# Antibody replacements against a cupin domain-containing protein

The target is a cupin domain-containing protein from Candidatus Methanoperedens nitroreducens.

Target sequence: MIEMKDALQTAPTVYTLLMENDRVRVLDVRVKPGEKVAMHAHPDHVAYVLGGQRLKFTSKDGKSKEYELKAGQVLWIEAGPHSVENISKVEAHVIMVELKPLIRPEIL

Starting antibody Fv, with VH and VL each numbered sequentially: VH: QVQLVQSGAEMKKPGASVKVSCKASGYDFSISFVHWVRQAPGQGLEWMGWISAYFGTTNYAQKFQDWVTMTRDTSINTAYMELRLRSDDTAVYYCARGGSSNGPGLLVDWGQGTLVTVSS VL: DIQMTQSPSFLSASVGDRVTITCRASQGINNNLAWYQQKPGKAPKLLIYAASNLVRGVPSRFGGSGSGTEFTLTISSLQPEDFATYYCQQYLNTPYTFGPGTKVEIK

Predicted starting complex, target first:
Amino acid sequence: MIEMKDALQTAPTVYTLLMENDRVRVLDVRVKPGEKVAMHAHPDHVAYVLGGQRLKFTSKDGKSKEYELKAGQVLWIEAGPHSVENISKVEAHVIMVELKPLIRPEIL
Amino acid sequence: QVQLVQSGAEMKKPGASVKVSCKASGYDFSISFVHWVRQAPGQGLEWMGWISAYFGTTNYAQKFQDWVTMTRDTSINTAYMELRLRSDDTAVYYCARGGSSNGPGLLVDWGQGTLVTVSS
Amino acid sequence: DIQMTQSPSFLSASVGDRVTITCRASQGINNNLAWYQQKPGKAPKLLIYAASNLVRGVPSRFGGSGSGTEFTLTISSLQPEDFATYYCQQYLNTPYTFGPGTKVEIK
């Protein structure tokens, strides 16, 4: 169980649930220019960038990394807590696919 | 063998709350969904909402928004449904396991039901 | 929200009869349709999923068909243990919704 707060609970105006099943959860992510998102955690996930310019991610240990967004980018991001700030004047728009642990298919 | 075992019957007055438990076994509870469905005496089935056991996030039918709280404890494979009761909430309350690869809204296994009687 | 209806509401039949129950959705749900059987005092039991797929252990006299908005449950030769109430349910979108039920009774 991840100890940090879930993204949907922490930032319901930034993260919108698109779907969830036993394999994945898919989120629509929109971070307005200048918006800061409090520390929260994700499982391992894929991010597909639809738009934006630059985000600043800060990990639990306080280290920050800036990342330039480019529409069409696909990123693998490991599980863990972070906070996020949009340090640009362009809304960030990302589709995030969060992975659940591998399971066997259920046969009914 | 999937089992969902619910807590026992309750008698309550309007304005009280009830918390029904649903203990799961025989499958991986931690990645699953638990649904709650109720049935008033002599009536049909009414979906109340679900909880993602993995994320702890919920989706409530609009009718129950502000009245129901669904929670879970993955360390003991148990889901809970708490309802602030009104006089018309007498029903049998079921928990049900959401399907996995067949769709999370498919109700593949059901608890035995918990009768909640609300009387003034 | 997707409303579900069923017909008939009530059906009186004899052992050995062919029984057909229909279910309609207010919007297309593709094949995201389940059928449940409920006997008095018992929890519902899943019989059919994806409109036509029989759950393991359910007798082969049960069958489902349909897609989109119209669906049927058929019992080819009614048995004494089949006297129950049958519910359809759409599971495409929340809120998940059930039909009002069809009670099958002994004639």

None of these antibodies has been made or assayed, so every structure and effect on binding is a prediction.

## VH I31P

What happens when proline replaces isoleucine in CDR-H1?

Result: Computed binding goes up, and this mutant becomes the template for further replacements. VH P31 keeps the backbone hydrogen bond to target K100 and the contact with target I103, while trading target P101 for D22. VH D28 now also meets target I103. The proline ring may steady the loop in a suitable shape.

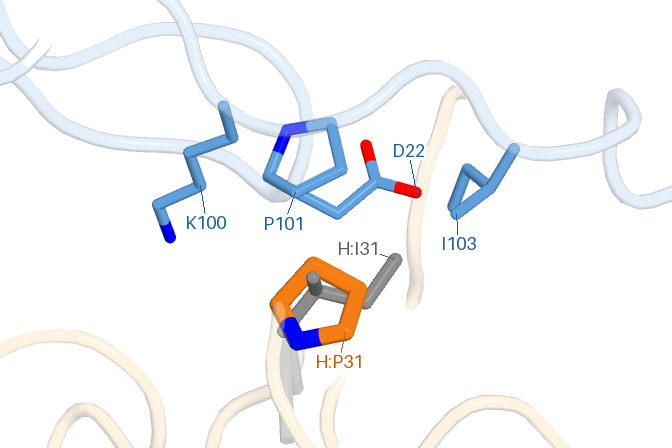
VH I31P, with the old side chain in gray, the new one in orange and target D22, K100, P101 and I103 in blue. Throughout, dashed lines are the polar contacts of just the one model drawn; the text follows the consensus of the predictions, so the two can differ.

## VH S52G

How does removing this CDR-H2 side chain affect the template?

Result: The replacement is computed to be unfavorable. Serine hydrogen-bonds to target E20, whereas glycine makes no lasting contact. VH D28, P31 and F55 also lose contacts, and new hydrogen bonds from VH T57 to target E20 and R25 apparently fail to compensate.

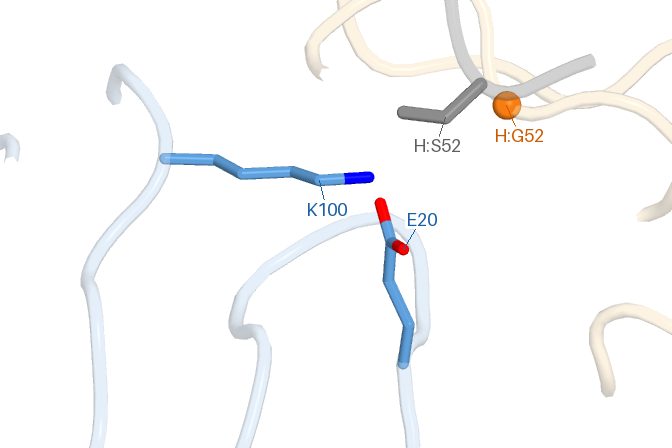
VH S52G beside target E20 and K100.

## VH D28Y

What follows from exchanging a CDR-H1 aspartate for tyrosine?

Result: Computed binding drops sharply. The aspartate rests against target I103, but the mutant cannot be placed reliably on the target. Although a ring might seem a good partner for isoleucine, the smaller size or negative charge may matter more.

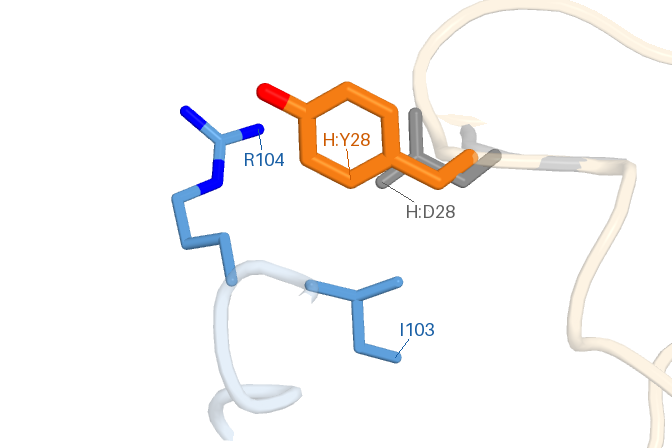
VH D28Y near target I103 and R104.

## VH Y54Q

How does glutamine compare with tyrosine in CDR-H2?

Result: It is computed to be strongly unfavorable. Tyrosine lies against target K100 and P101, and with glutamine no dependable binding arrangement emerges. A broad ring probably covers the hydrocarbon parts of lysine and proline better than a flexible amide can.

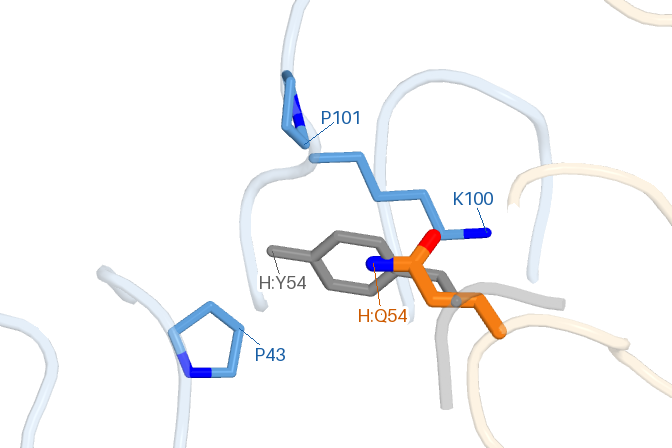
VH Y54Q with target P43, K100 and P101.

## VH G99R

What does arginine do in place of this CDR-H3 glycine?

Result: Computed binding rises, making this mutant the template. Glycine only grazes target E106, while arginine lies against it and forms a salt bridge. VH S101 gains a backbone hydrogen bond to target N21, although VH S100 loses its own to target E106, and VH P31 and S100 slip off target D22. The added charge pairing plausibly outweighs these losses.

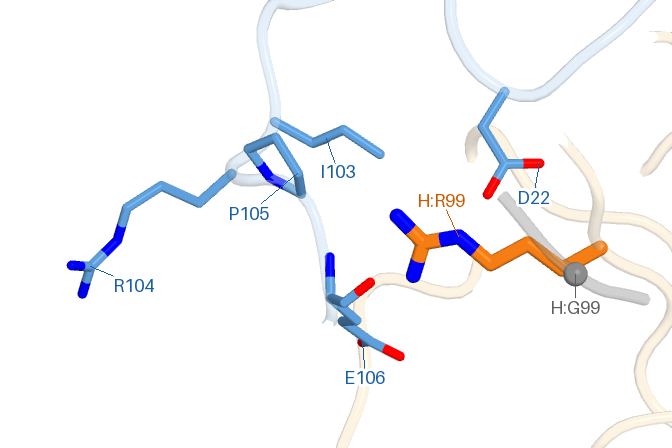
VH G99R alongside target D22, I103, R104, P105 and E106.

## VH S32N

What if a CDR-H1 serine grows into asparagine?

Result: Computed binding falls steeply. Serine makes only marginal contact with target D22, and asparagine finds no steady partner. So small a change in contacts does not explain so large an effect.

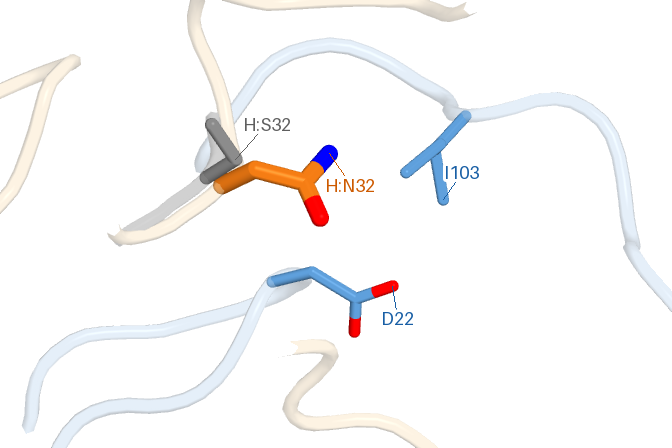
VH S32N near target D22 and I103.

## VH F55D

How does aspartate fare in place of the CDR-H2 phenylalanine?

Result: This replacement is computed to be highly unfavorable. Phenylalanine nestles among target D6, E20, R25, P43, E98 and K100, while the mutant's placement is uncertain. Aspartate probably sacrifices close packing and may be repelled by the acidic neighbors.

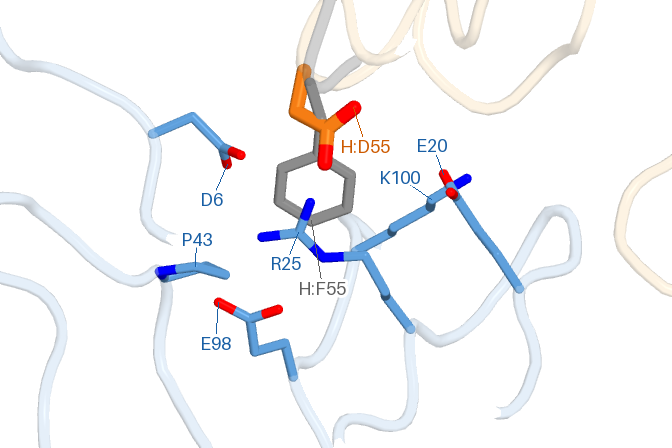
VH F55D, overlaid on the template's pose, among target D6, E20, R25, P43, E98 and K100.

## VH F55W

And what does tryptophan do at the same position?

Result: Computed binding goes far down. The phenylalanine's broad contact, including target R25, P43 and K100, gives way to a complex that cannot be modelled with confidence. Taken with the aspartate mutant, this suggests a site that selects for size and shape, where aromatic character alone is insufficient.

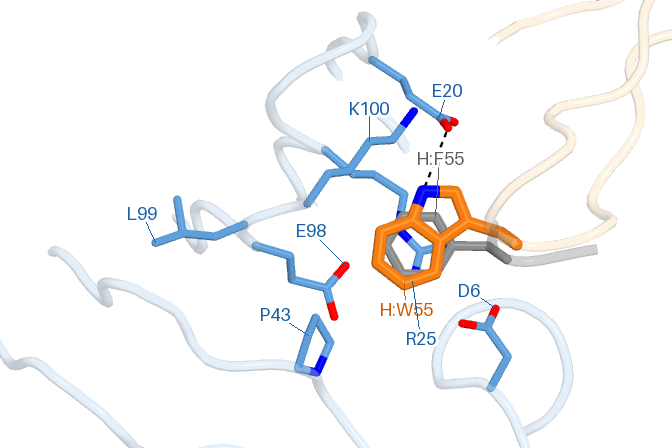
VH F55W among target D6, E20, R25, P43, E98, L99 and K100.

## VH V108K

What is the effect of exchanging a CDR-H3 valine for lysine?

Result: The exchange is computed to be unfavorable. Both side chains touch target L108, so the contacts alone do not separate them. Nonpolar valine is presumably a better neighbor for leucine than a flexible, charged chain.

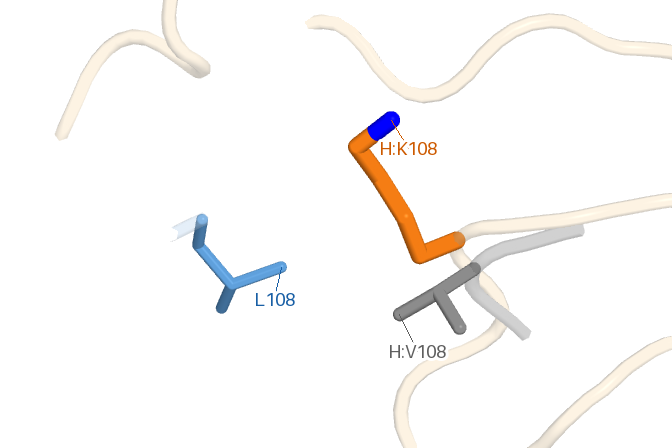
VH V108K next to target L108.

## VH S52F

What happens when phenylalanine takes over from the CDR-H2 serine?

Result: There is a large fall in computed binding. The hydroxyl that bonds to target E20 is gone, and the mutant has no trustworthy bound position. Glycine and phenylalanine both lack this donor, and the ring may add crowding.

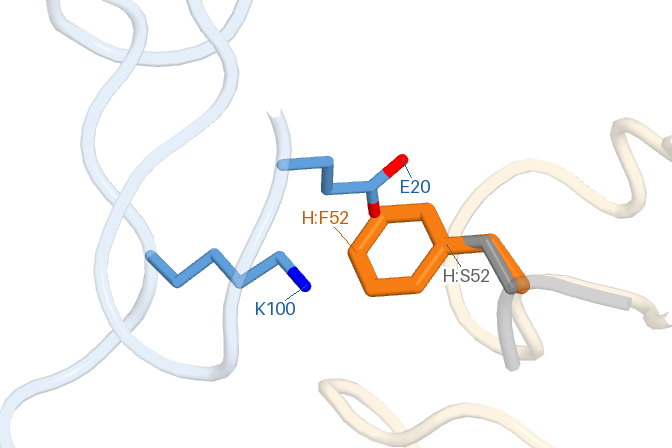
VH S52F, superimposed on the template's pose, with target E20 and K100.

## VH F33L

How does leucine compare with phenylalanine in CDR-H1?

Result: Computed binding goes down. Phenylalanine spans target E20 and N21, whereas leucine reaches only the glutamate. VH S101 also loses its backbone hydrogen bond to target N21, suggesting that the ring helps seat this target loop against CDR-H3.

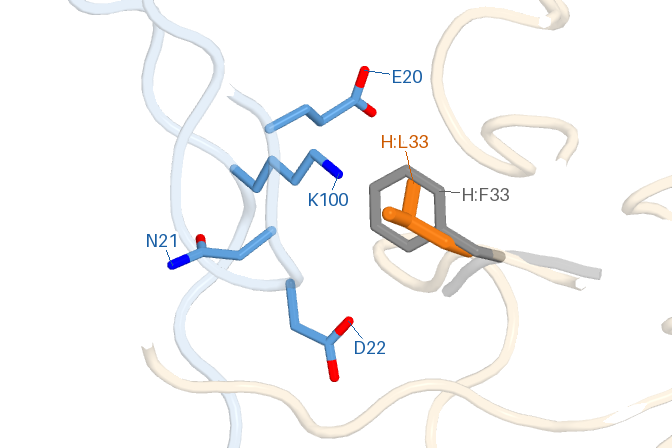
VH F33L beside target E20, N21, D22 and K100.

## VH T57G

What comes of changing a CDR-H2 threonine to glycine?

Result: The change is computed to be unfavorable. Threonine leans on the helical target residues L8 and Q9, while glycine holds no consistent contact. Losing that small patch of packing is the likely cost.

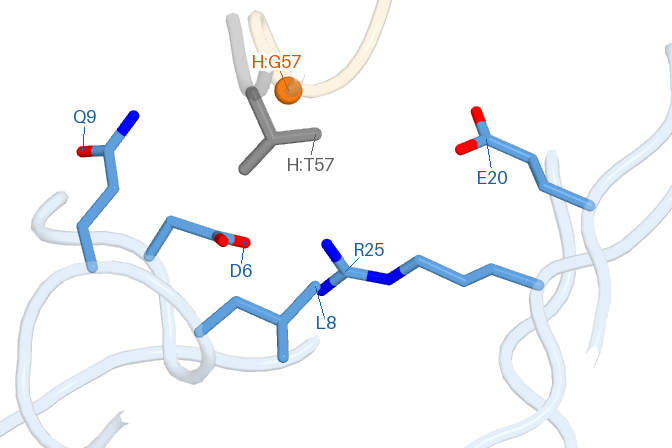
VH T57G with target D6, L8, Q9, E20 and R25.

## VH P31L

What if leucine replaces the template's CDR-H1 proline?

Result: Computed binding declines greatly. Proline touches target K100 and I103, with a backbone hydrogen bond to the lysine. Leucine touches target P101 and I103 without that bond, and VH D28 parts from target I103. Proline's advantage over both isoleucine and leucine suggests that loop geometry matters more than hydrophobic bulk.

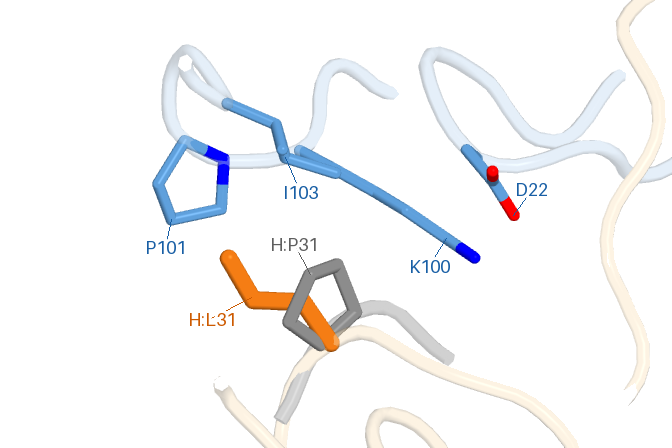
VH P31L near target D22, K100, P101 and I103.

## VL R56M

How does methionine behave in place of arginine in CDR-L2?

Result: Computed binding is about the same, and the template keeps arginine. A hydrogen bond between the backbones of VL R56 and target L108 gives way to methionine resting on target I107. These interactions may offset each other, or both may contribute little.

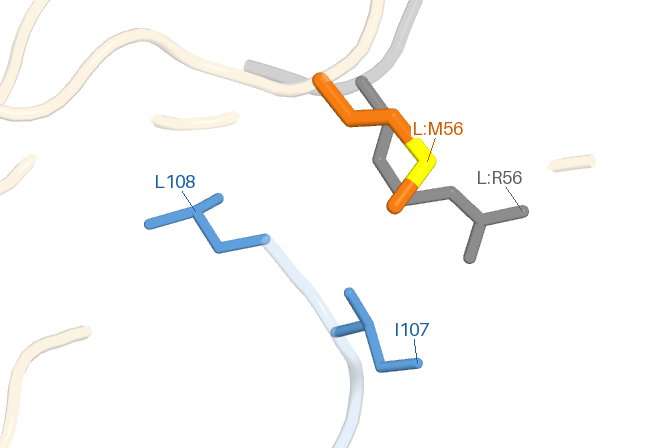
VL R56M beside target I107 and L108.

## VH T57R

What does arginine do in place of the CDR-H2 threonine?

Result: It is computed to be very unfavorable. Threonine sits against target L8 and Q9, but the arginine mutant settles into no reliable orientation. Together with the glycine mutant, this points to a preference for a compact side chain that still reaches the helix.

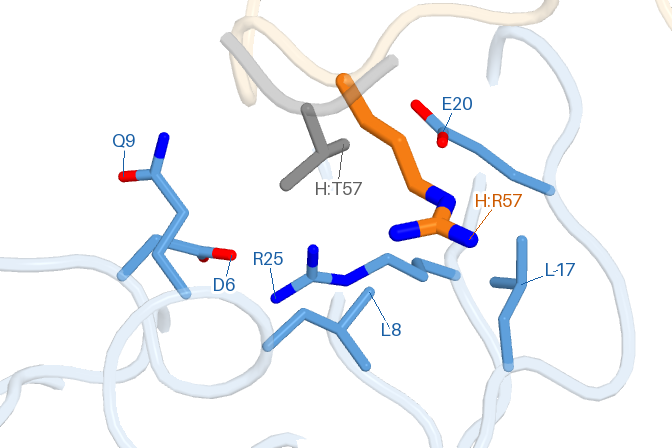
VH T57R among target D6, L8, Q9, L17, E20 and R25.

## VH P104N

What follows when asparagine replaces proline in CDR-H3?

Result: The replacement is computed to be favorable and enters the template. Proline only brushes target E20, whereas asparagine hydrogen-bonds to its backbone. VH P31 also regains contact with target D22. The benefit plausibly comes from a hydrogen-bond donor, which proline lacks.

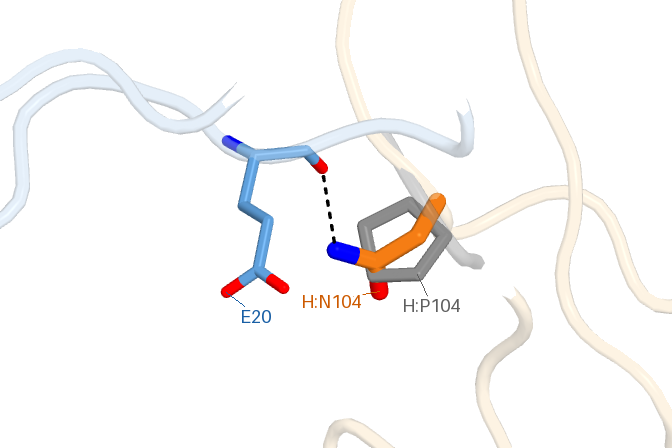
VH P104N next to target E20.

## VH G103L

How does the template respond to leucine at the neighboring glycine?

Result: Computed binding goes down by a wide margin. Glycine lightly touches target M19, E20 and N21, while leucine keeps no stable contact. VH P31, W50 and T57 lose their contacts with target D22, L17 and Q9, respectively. Added bulk or reduced backbone freedom may shift the wider interface.

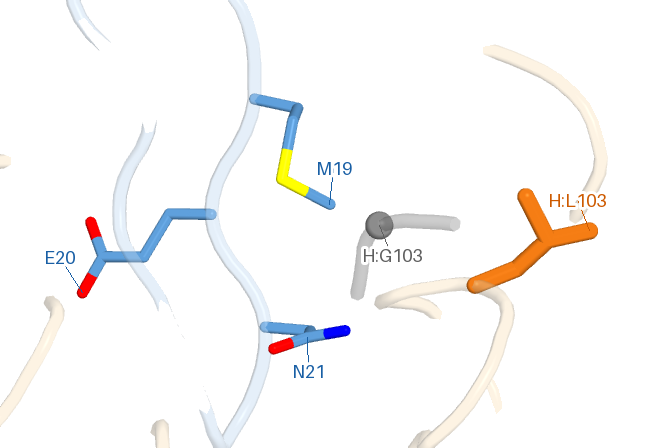
VH G103L near target M19, E20 and N21.

## The design with VH I31P, G99R and P104N

The best design overall carries these three replacements, and its computed binding is far above that of the starting antibody. Its interface is predicted with confidence.

Final sequence: VH: QVQLVQSGAEMKKPGASVKVSCKASGYDFSPSFVHWVRQAPGQGLEWMGWISAYFGTTNYAQKFQDWVTMTRDTSINTAYMELRLRSDDTAVYYCARGRSSNGNGLLVDWGQGTLVTVSS VL: DIQMTQSPSFLSASVGDRVTITCRASQGINNNLAWYQQKPGKAPKLLIYAASNLVRGVPSRFGGSGSGTEFTLTISSLQPEDFATYYCQQYLNTPYTFGPGTKVEIK

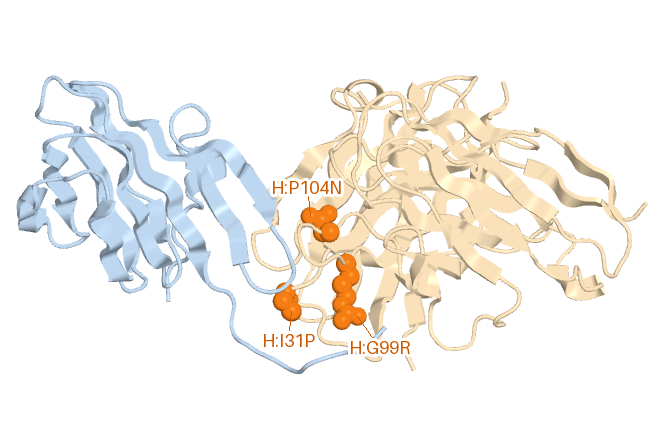
The whole complex, with the target in pale blue, the antibody in pale orange and the side chains from VH I31P, G99R and P104N as orange spheres.

## What this target wants from a binder

Around target E20 and N21, the predictions favor compact hydrogen-bonding groups beside an aromatic ring: VH S52 for the glutamate, VH N104 for its backbone and VH F33 across both residues. Along target K100 to I103, they favor the rigid VH P31, the small acidic VH D28 and the ring of VH Y54. Phenylalanine at VH 55 appears well sized for the site bordered by target E20, R25, P43 and K100, and threonine at VH 57 suits the nearby helix.

Near the target's C terminus, the modelled preference is for positive charge at target E106, supplied by VH R97 and R99. Hydrophobic packing on target L108 comes from VH V108 and VL Y49. The roles of VH R97 and VL Y49, like that of VH W50 against target L17, are inferred from contacts alone.

The predictions argue against the bulkier replacements at VH 28, 32, 52, 55, 57 and 103, against giving up the rings at VH 31, 33, 54 and 55, against glycine at VH 52 or 57, and against lysine at VH 108.